Q: The target is a CENP-V/GFA domain-containing protein from Rhodobacterales: MSHTGHCLCGAIGFAFDGPVTWVLHCHCESCRRATASPMTTFVSVPDAQLAWSGATPAAFASSPGVTRGFCPTCGSPLFYRNDSLPGETHLYVALLDDPGAFTPEGHDFLEERIVWMQPLPDTRTPHA

The starting nanobody, numbered sequentially, is: QVQLQESGGGLEQPGGSLRLSCATSGVTSSIYRMGWYRQAPGKQRELVATFSSSVGTKYADFVEGRFTISRDNAKNTVYLQMNGLRPEDTAVYYCHALRKGRGPEGFDGYWGQGTQVTVSS

Structure prediction before any mutation:
Amino acid sequence: MSHTGHCLCGAIGFAFDGPVTWVLHCHCESCRRATASPMTTFVSVPDAQLAWSGATPAAFASSPGVTRGFCPTCGSPLFYRNDSLPGETHLYVALLDDPGAFTPEGHDFLEERIVWMQPLPDTRTPHA
Amino acid sequence: QVQLQESGGGLEQPGGSLRLSCATSGVTSSIYRMGWYRQAPGKQRELVATFSSSVGTKYADFVEGRFTISRDNAKNTVYLQMNGLRPEDTAVYYCHALRKGRGPEGFDGYWGQGTQVTVSS
């Protein structure tokens, strides 16, 4: 089963089959700034599965060993890579054609959340 | 700083077993994720097994239930028990640790020097 997604304007697409490594919510300040959002949700995809289509993502070296990709036409954030996490690319779940295909497993950097934001429920914990 | 020291590699027969150890030292209180990667000659380094507080334990598909990652917090040591070894498991195995980073970008990563595992064909 292939999973697909694209940037806002459609100029850049991506596809992967799975299995994925992680699906996590991230509250860190850098992810908030990179997405202009109070948090974001990543799916971590092994590089061997990931295929890009259309135009080439632009890249920004945001810190040593960290690259953030985006669409140069529409500005959509597309990926995050870190040399400390070799062989995987983090994609934003919100760009998937079916974002409901993945259940987030937890939260990273919850201590950096905006003070008025309550964390989404952990999907591993049953609703009472 | 985090220092990682692997041991336990060696030569084994197909179907055999090895137990890799990774001793950790230094500033360990903020370690977020620990795990094992491997790299065969001419190939990219690939994840074998990992655990974290966020998602628990994960294994690569090629492990197929043969390997088990575990830890002994009293000894600050992480283990990889490898059973049912196959020639394609031949690689240098690296211990890996992630600390939550103090910069804006999430994680600082640390690697050991690697330990060779060779499974005869």
């Amino acid at each position: 089963m292939s999973h697909t997604g694209h940037c806002l304007c459609g100029a850049i697409g991506f596809a992967f089959d799975g299995p994925v490594t992680w699906v996590l919510h991230c509250h860190c300040e850098s992810c908030r700034r990179a997405t202009a959002s109070p948090m974001t949700t990543f799916v971590s995809v092994p590089d061997a599965q990931l295929a890009w289509s259309g135009a080439t993502p632009a890249a920004f070296a945001s810190s040593p060993g960290v690259t953030r990709g985006f669409c140069p036409t529409c500005g959509s954030p597309l990926f995050y890579r870190n040399d400390s996490l070799p062989g995987e690319t983090h994609l934003y779940v919100a760009l998937l054609d079916d974002p409901g295909a993945f259940t987030p497993e937890g939260h990273d950097f919850l201590e950096e959340r905006i003070v008025w934001m309550q964390p989404l429920p952990d999907t591993r914990t049953p609703h009472a | 700083q985090v220092q990682l020291q692997e041991s336990g590699g060696g030569l084994e027969q197909p179907g055999g077993s090895l137990r890799l150890s990774c001793a950790t030292s230094g500033v360990t209180s903020s370690i977020y994720r620990m795990g094992w990667y491997r790299q065969a000659p001419g190939k990219q380094r690939e994840l074998v097994a990992t655990f974290s507080s966020s998602v628990g334990t994960k294994y690569a598909d090629f492990v197929e239930g043969r390997f088990t990652i575990s830890r002994d917090n009293a000894k600050n040591t992480v283990y990889l028990q490898m059973n049912g070894l196959r020639p394609e498991d031949t690689a240098v195995y690296y211990c890996h640790a992630l600390r939550k980073g103090r910069g804006p970008e999430g994680f600082d990563g640390y690697w050991g020097q690697g330990t060779q595992v060779t499974v005869s064909s």

A: Every structure and outcome here is a computational prediction, with no binding measurements behind it.

Q: In the binder, V55 in CDR2 touches target W22, L24 and E105, and F107 in CDR3 rests against target F109. Is predicted binding stronger or weaker with V55L/F107Y?

A: Neither; about equal. L55 keeps target W22 and L24 but loses E105, while Y107 keeps F109 and adds a hydrogen bond to target D108. These conservative changes bring no net gain, so the starting design remains the current lead.

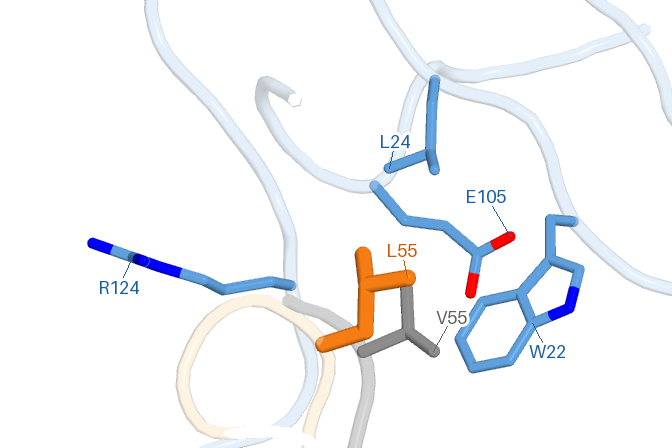
V55L is shown with the old side chain gray, the new one orange, and target W22, L24, E105 and R124 blue. Only one of the repeated predictions is pictured each time, with dashes for its possible hydrogen bonds; the text goes by what most predictions agree on, which may be fewer bonds.

Q: Binder S54 hydrogen-bonds to target D108 and, through the backbone, R124; binder G106 grazes target F109. Is S54Y/G106I expected to bind worse?

A: Yes, far worse. The variant cannot be placed reliably on the target. Both mutations add bulk, so crowding is plausible, but either could be responsible.

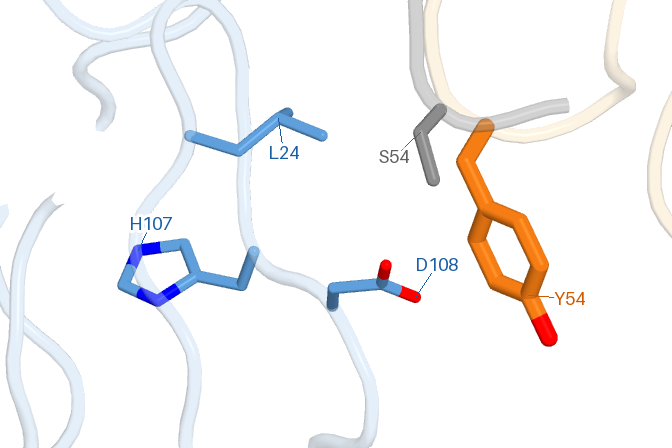
S54Y is shown with target L24, H107 and D108.

Q: L98 in CDR3 lies against target S84 and L85. With L98A, would the modelled complex be more or less stable?

A: Less stable, and its arrangement becomes uncertain. Alanine is probably too short to cover the surface that leucine buries.

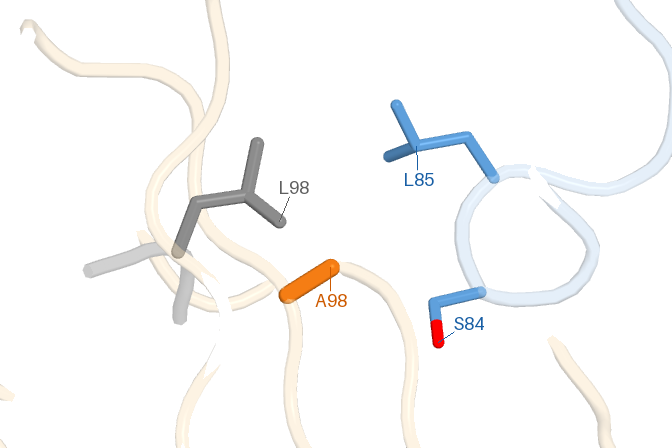
L98A appears beside target S84 and L85.

Q: Binder T50 and K58 both touch target W22. K58 also hydrogen-bonds to the target's T21 backbone and forms a salt bridge with its E105. Is predicted binding diminished in T50W/K58D?

A: Yes, greatly, and no dependable pose emerges. Aspartate may repel target E105, or tryptophan may crowd W22; this pair cannot separate the two.

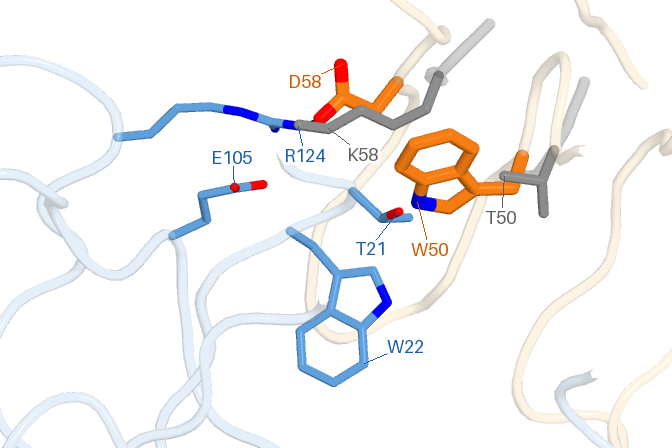
T50W/K58D is shown with target T21, W22, E105 and R124.

Q: The binder's own E105 forms a salt bridge with target R68, hydrogen-bonds to S62, has a backbone bond with Y80, and touches S30, S63 and V66. Binder S54 bonds to target D108 and R124. Is S54Q/E105D predicted to be stronger or weaker?

A: Stronger, and it becomes the current lead. Q54 now rests on target L24. D105 keeps the bonds to target R68, S62 and Y80 and adds one to S63, although binder T50 and K58 lose touch with target W22. A carboxylate seems well suited to these serines and arginine, but neither mutation can take sole credit.

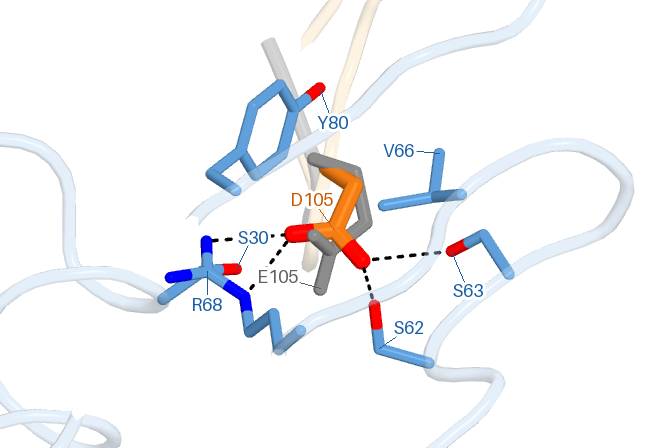
E105D is shown among target S30, S62, S63, V66, R68 and Y80.

Q: G109 in CDR3 makes a backbone hydrogen bond with target S84. Is G109A expected to bind worse?

A: No, better, so it joins the current lead. A109 keeps that bond and also presses against target S84, suggesting that its methyl group fills a small gap.

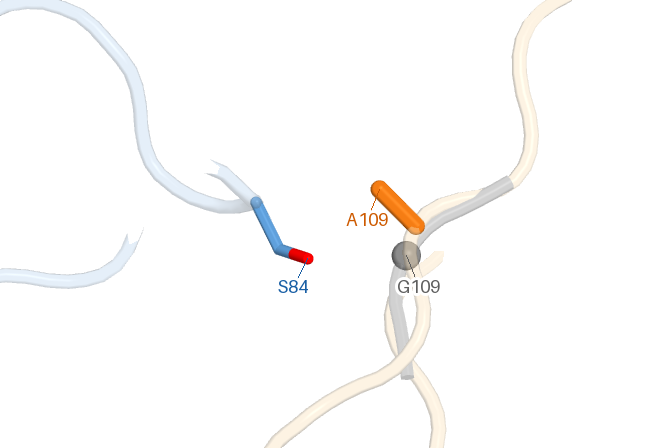
G109A appears beside target S84.

Q: Binder S52 and G56 only brush target H127, while binder L98 touches target S84 and L85. Would S52L/G56S/L98I make the modelled complex more or less stable?

A: Much less stable. The binder shifts: L52 meets target W22, L24 and E105, S56 bonds to that glutamate's backbone, and I98 keeps only target L85. Binder Y37 loses target P86, and Q54 loses target L24 and D108. The new contacts apparently cost more elsewhere than they supply.

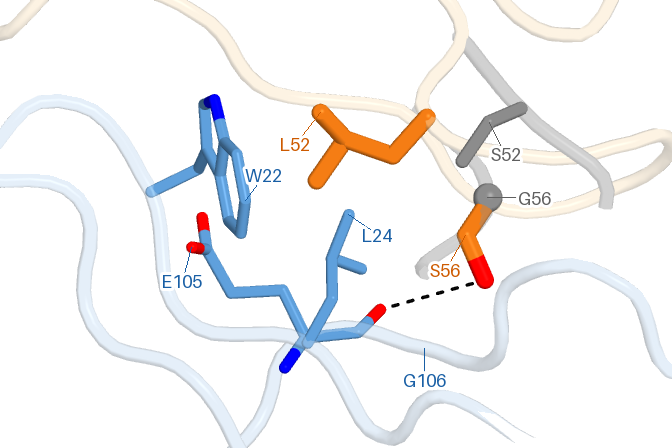
S52L/G56S is shown with target W22, L24, E105 and G106, the old binder overlaid on the new pose.

Q: Binder M34 has no consistent target contact, G103 grazes target S63, and P104 has a backbone hydrogen bond with target S30. Is predicted binding diminished in M34I/G103T/P104H?

A: No, it is enhanced, and all three enter the current lead. T103 meets target C28 and S30. H104 nestles among target C26, C31, F42, Y80 and F109, with a backbone bond to Y80, while I34 stays out of contact. A ring filling this pocket of cysteines and aromatics is the likeliest explanation, though the variant does not isolate it.

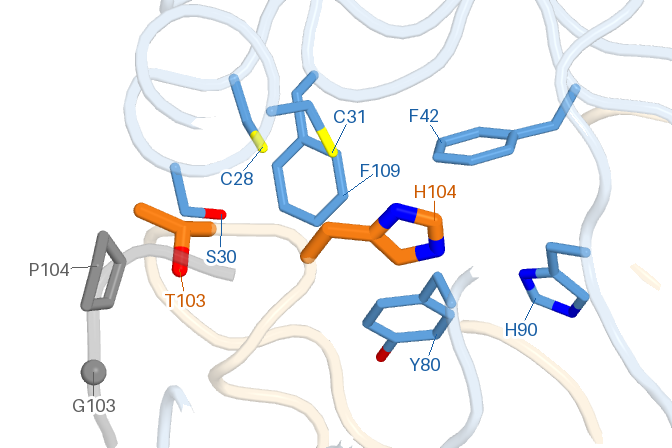
G103T/P104H is shown with target C28, S30, C31, F42, Y80 and F109, the old binder overlaid on the new pose.

Q: Binder V55 touches target W22, L24 and E105, L98 touches target S84 and L85, and R102 skims target F109 and E112. Is predicted binding stronger or weaker with V55R/L98V/R102Y?

A: Much weaker. R55 keeps target W22 and L24 and gains a salt bridge to D108, while Y102 remains peripheral. V98 loses target S84, and binder T103 loses target S30. Replacing L98 may contribute, as it costs binding in the L98A prediction too.

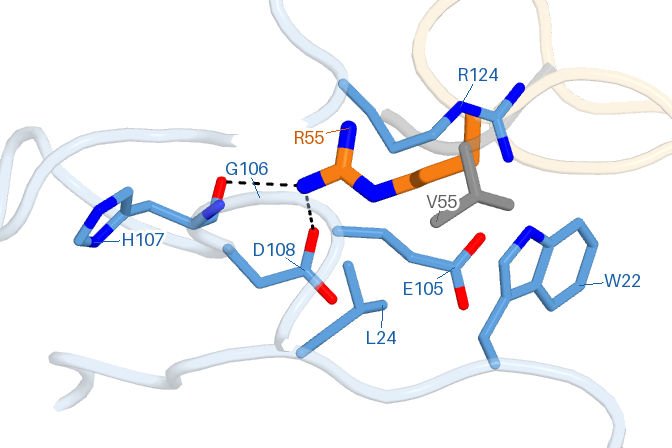
V55R is shown with target W22, L24, E105 and D108.

Q: Binder A109 sits against target S84. Is A109Q expected to bind worse?

A: Yes, far worse. Q109 still touches target S84, and binder K100 even gains a salt bridge to target D108, so the contacts do not explain it. Perhaps the site accommodates a methyl more easily than a long polar chain.

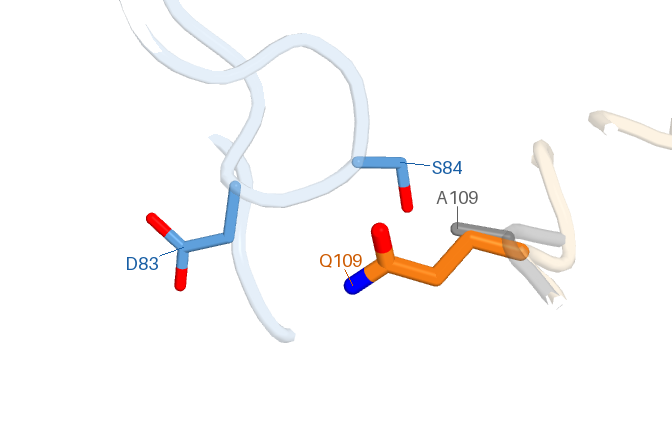
A109Q appears beside target D83 and S84.

Q: Binder D105 bonds to target S62, S63 and R68, V55 lies on the target's W22 patch, and R102 skims target F109 and E112. Would V55D/R102V/D105N make the modelled complex more or less stable?

A: Much less stable, with no trustworthy placement. Asparagine lacks the charge to pair with target R68, and D55 would put an acid near target E105. Either could matter.

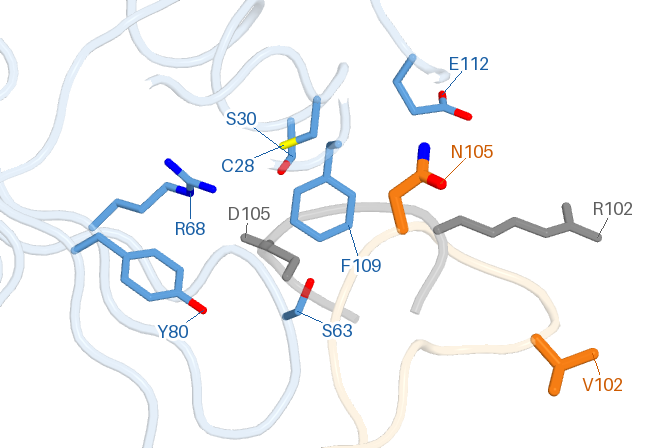
R102V/D105N is shown with target S63, R68, Y80, F109 and E112, the variant overlaid on the earlier pose.

Q: Besides those bonds, binder D105 touches target V66. Is predicted binding diminished by D105E alone?

A: No, it is about the same, and the current lead keeps D105. Glutamate also bonds to target S62, S63 and R68, so charge appears to matter more than length here.

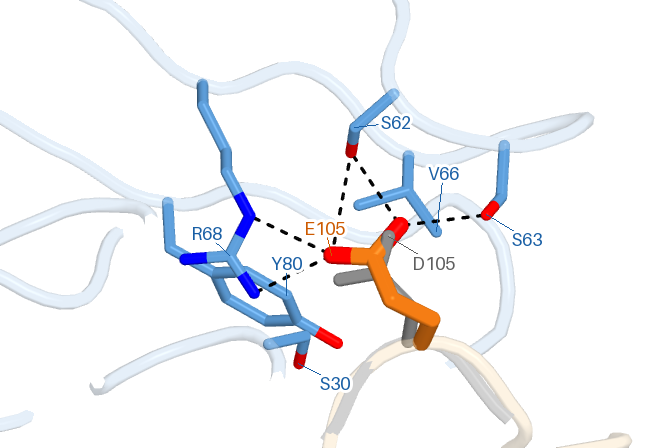
D105E is shown among target S30, S62, S63, V66, R68 and Y80.

Q: K100 in CDR3 lies along target F109 and forms a salt bridge with target E111. Is K100F predicted to be stronger or weaker?

A: Much weaker. F100 still touches target F109, but the salt bridge disappears, and binder T103 loses target S30. Lysine probably suits this spot by offering both a hydrocarbon stem and a charged tip.

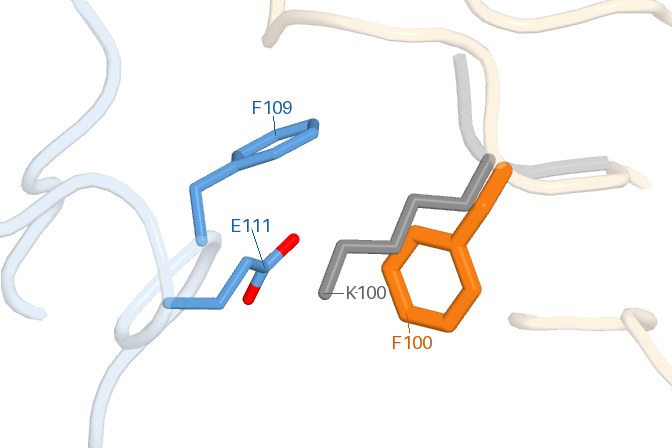
K100F appears beside target F109 and E111.

Q: Binder T103 contacts target C28 and S30. Is T103L expected to bind worse?

A: Yes, far worse. L103 meets target S63 and P64 instead, and neighbouring H104 loses target C26 and C31. The larger side chain seems to disturb how the loop sits in the pocket.

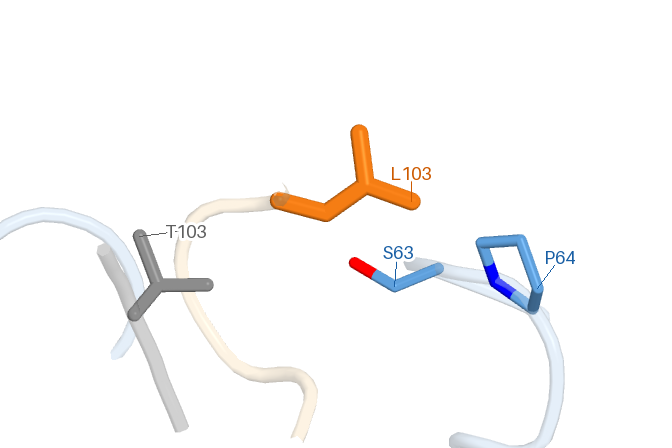
T103L is shown with target S63 and P64, the old binder overlaid on the new pose.

Q: Binder F107 rests against target F109. Would F107N make the modelled complex more or less stable?

A: Less stable. N107 trades that contact for a backbone hydrogen bond with target N82, and binder R33 loses its salt bridge to target E88. A small polar group is probably a poor substitute for the ring.

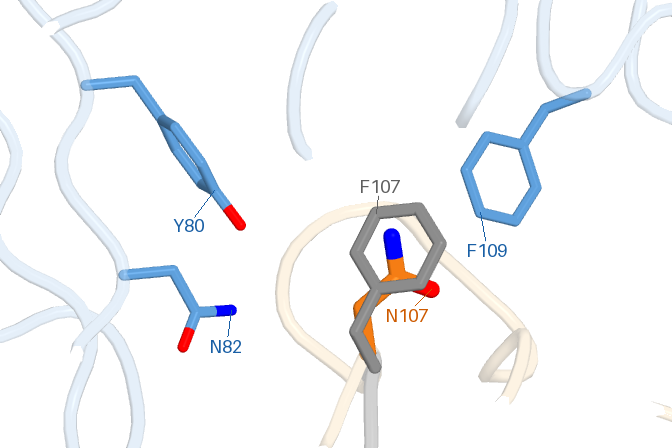
F107N is shown with target Y80, N82 and F109.

Q: Y32 in CDR1 hydrogen-bonds to target D108, and binder D105 holds target S62, S63 and R68. Is predicted binding diminished in Y32R/D105Y?

A: Yes, sharply. R32 forms salt bridges with target D108 and E111. Y105 gives up the acid's partners for the target pocket around C26, C31, F42 and Y80, while binder T103 loses target C28 and S30. Losing the acid and rearranging the loop may outweigh the new bridges.

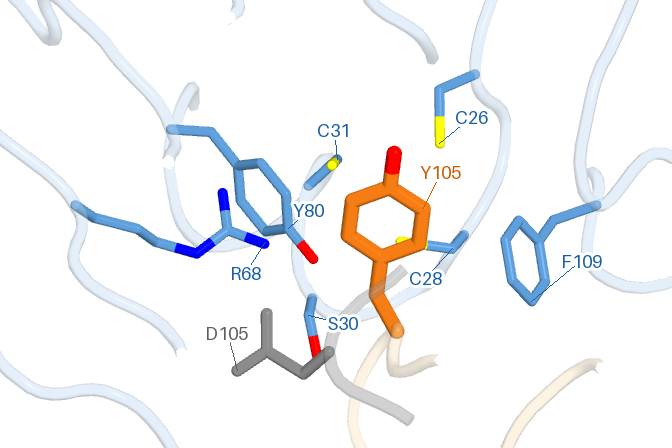
D105Y is shown among target C26, C31, F42, R68, Y80 and F109.

Q: Binder T57 makes no lasting contact, H104 occupies that pocket, and D105 bonds to target S62, S63 and R68. Is T57I/H104P/D105E predicted to be stronger or weaker?

A: Weaker. Binder E105 keeps those bonds and I57 stays out of contact, but P104 only brushes target S30, and T103 loses target C28 and S30. Since D105E alone changes little, removing the histidine is the likeliest cause.

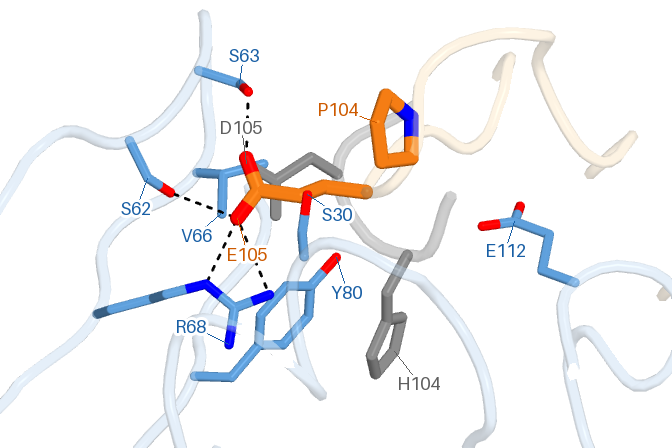
H104P/D105E is shown with target S30, S62, S63, V66, R68 and Y80.

Q: Which design comes out best overall?

A: The one carrying M34I/S54Q/G103T/P104H/E105D/G109A. It is predicted to bind far better than the start, with moderate confidence in its interface.

Its sequence is: QVQLQESGGGLEQPGGSLRLSCATSGVTSSIYRIGWYRQAPGKQRELVATFSSQVGTKYADFVEGRFTISRDNAKNTVYLQMNGLRPEDTAVYYCHALRKGRTHDGFDAYWGQGTQVTVSS

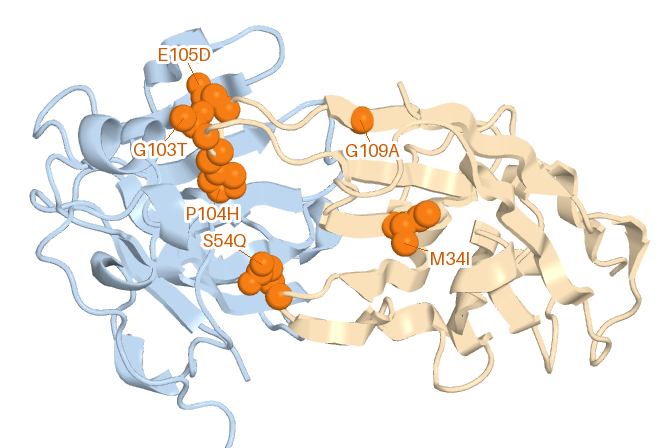
The final complex has the target in pale blue and the binder in pale orange, with side chains that differ from the start as orange spheres.

Q: What does this target want from a binder?

A: The predictions favor an interface carried largely by CDR3. They favor histidine at 104 in the target's cysteine and aromatic pocket, a compact threonine at 103, and either acid at 105 facing target R68, S62 and S63. Lysine at 100 pairs with target E111, and an aromatic ring at 107 meets target F109. Against the target's S84 loop, they prefer leucine at 98 and alanine at 109. In CDR2, valine or leucine at 55 covers target W22 and L24, with Q54 alongside.

They disfavor leucine at 103, glutamine at 109, shortening L98, and removing the charge at 100 or the ring at 107. Variants that remove the acid at 105, or put bulky hydrophobic groups at 50, 52 or 54, also fare poorly, though those mutations appear only alongside others. Extra salt bridges are no guarantee of a predicted gain, especially when existing contacts give way.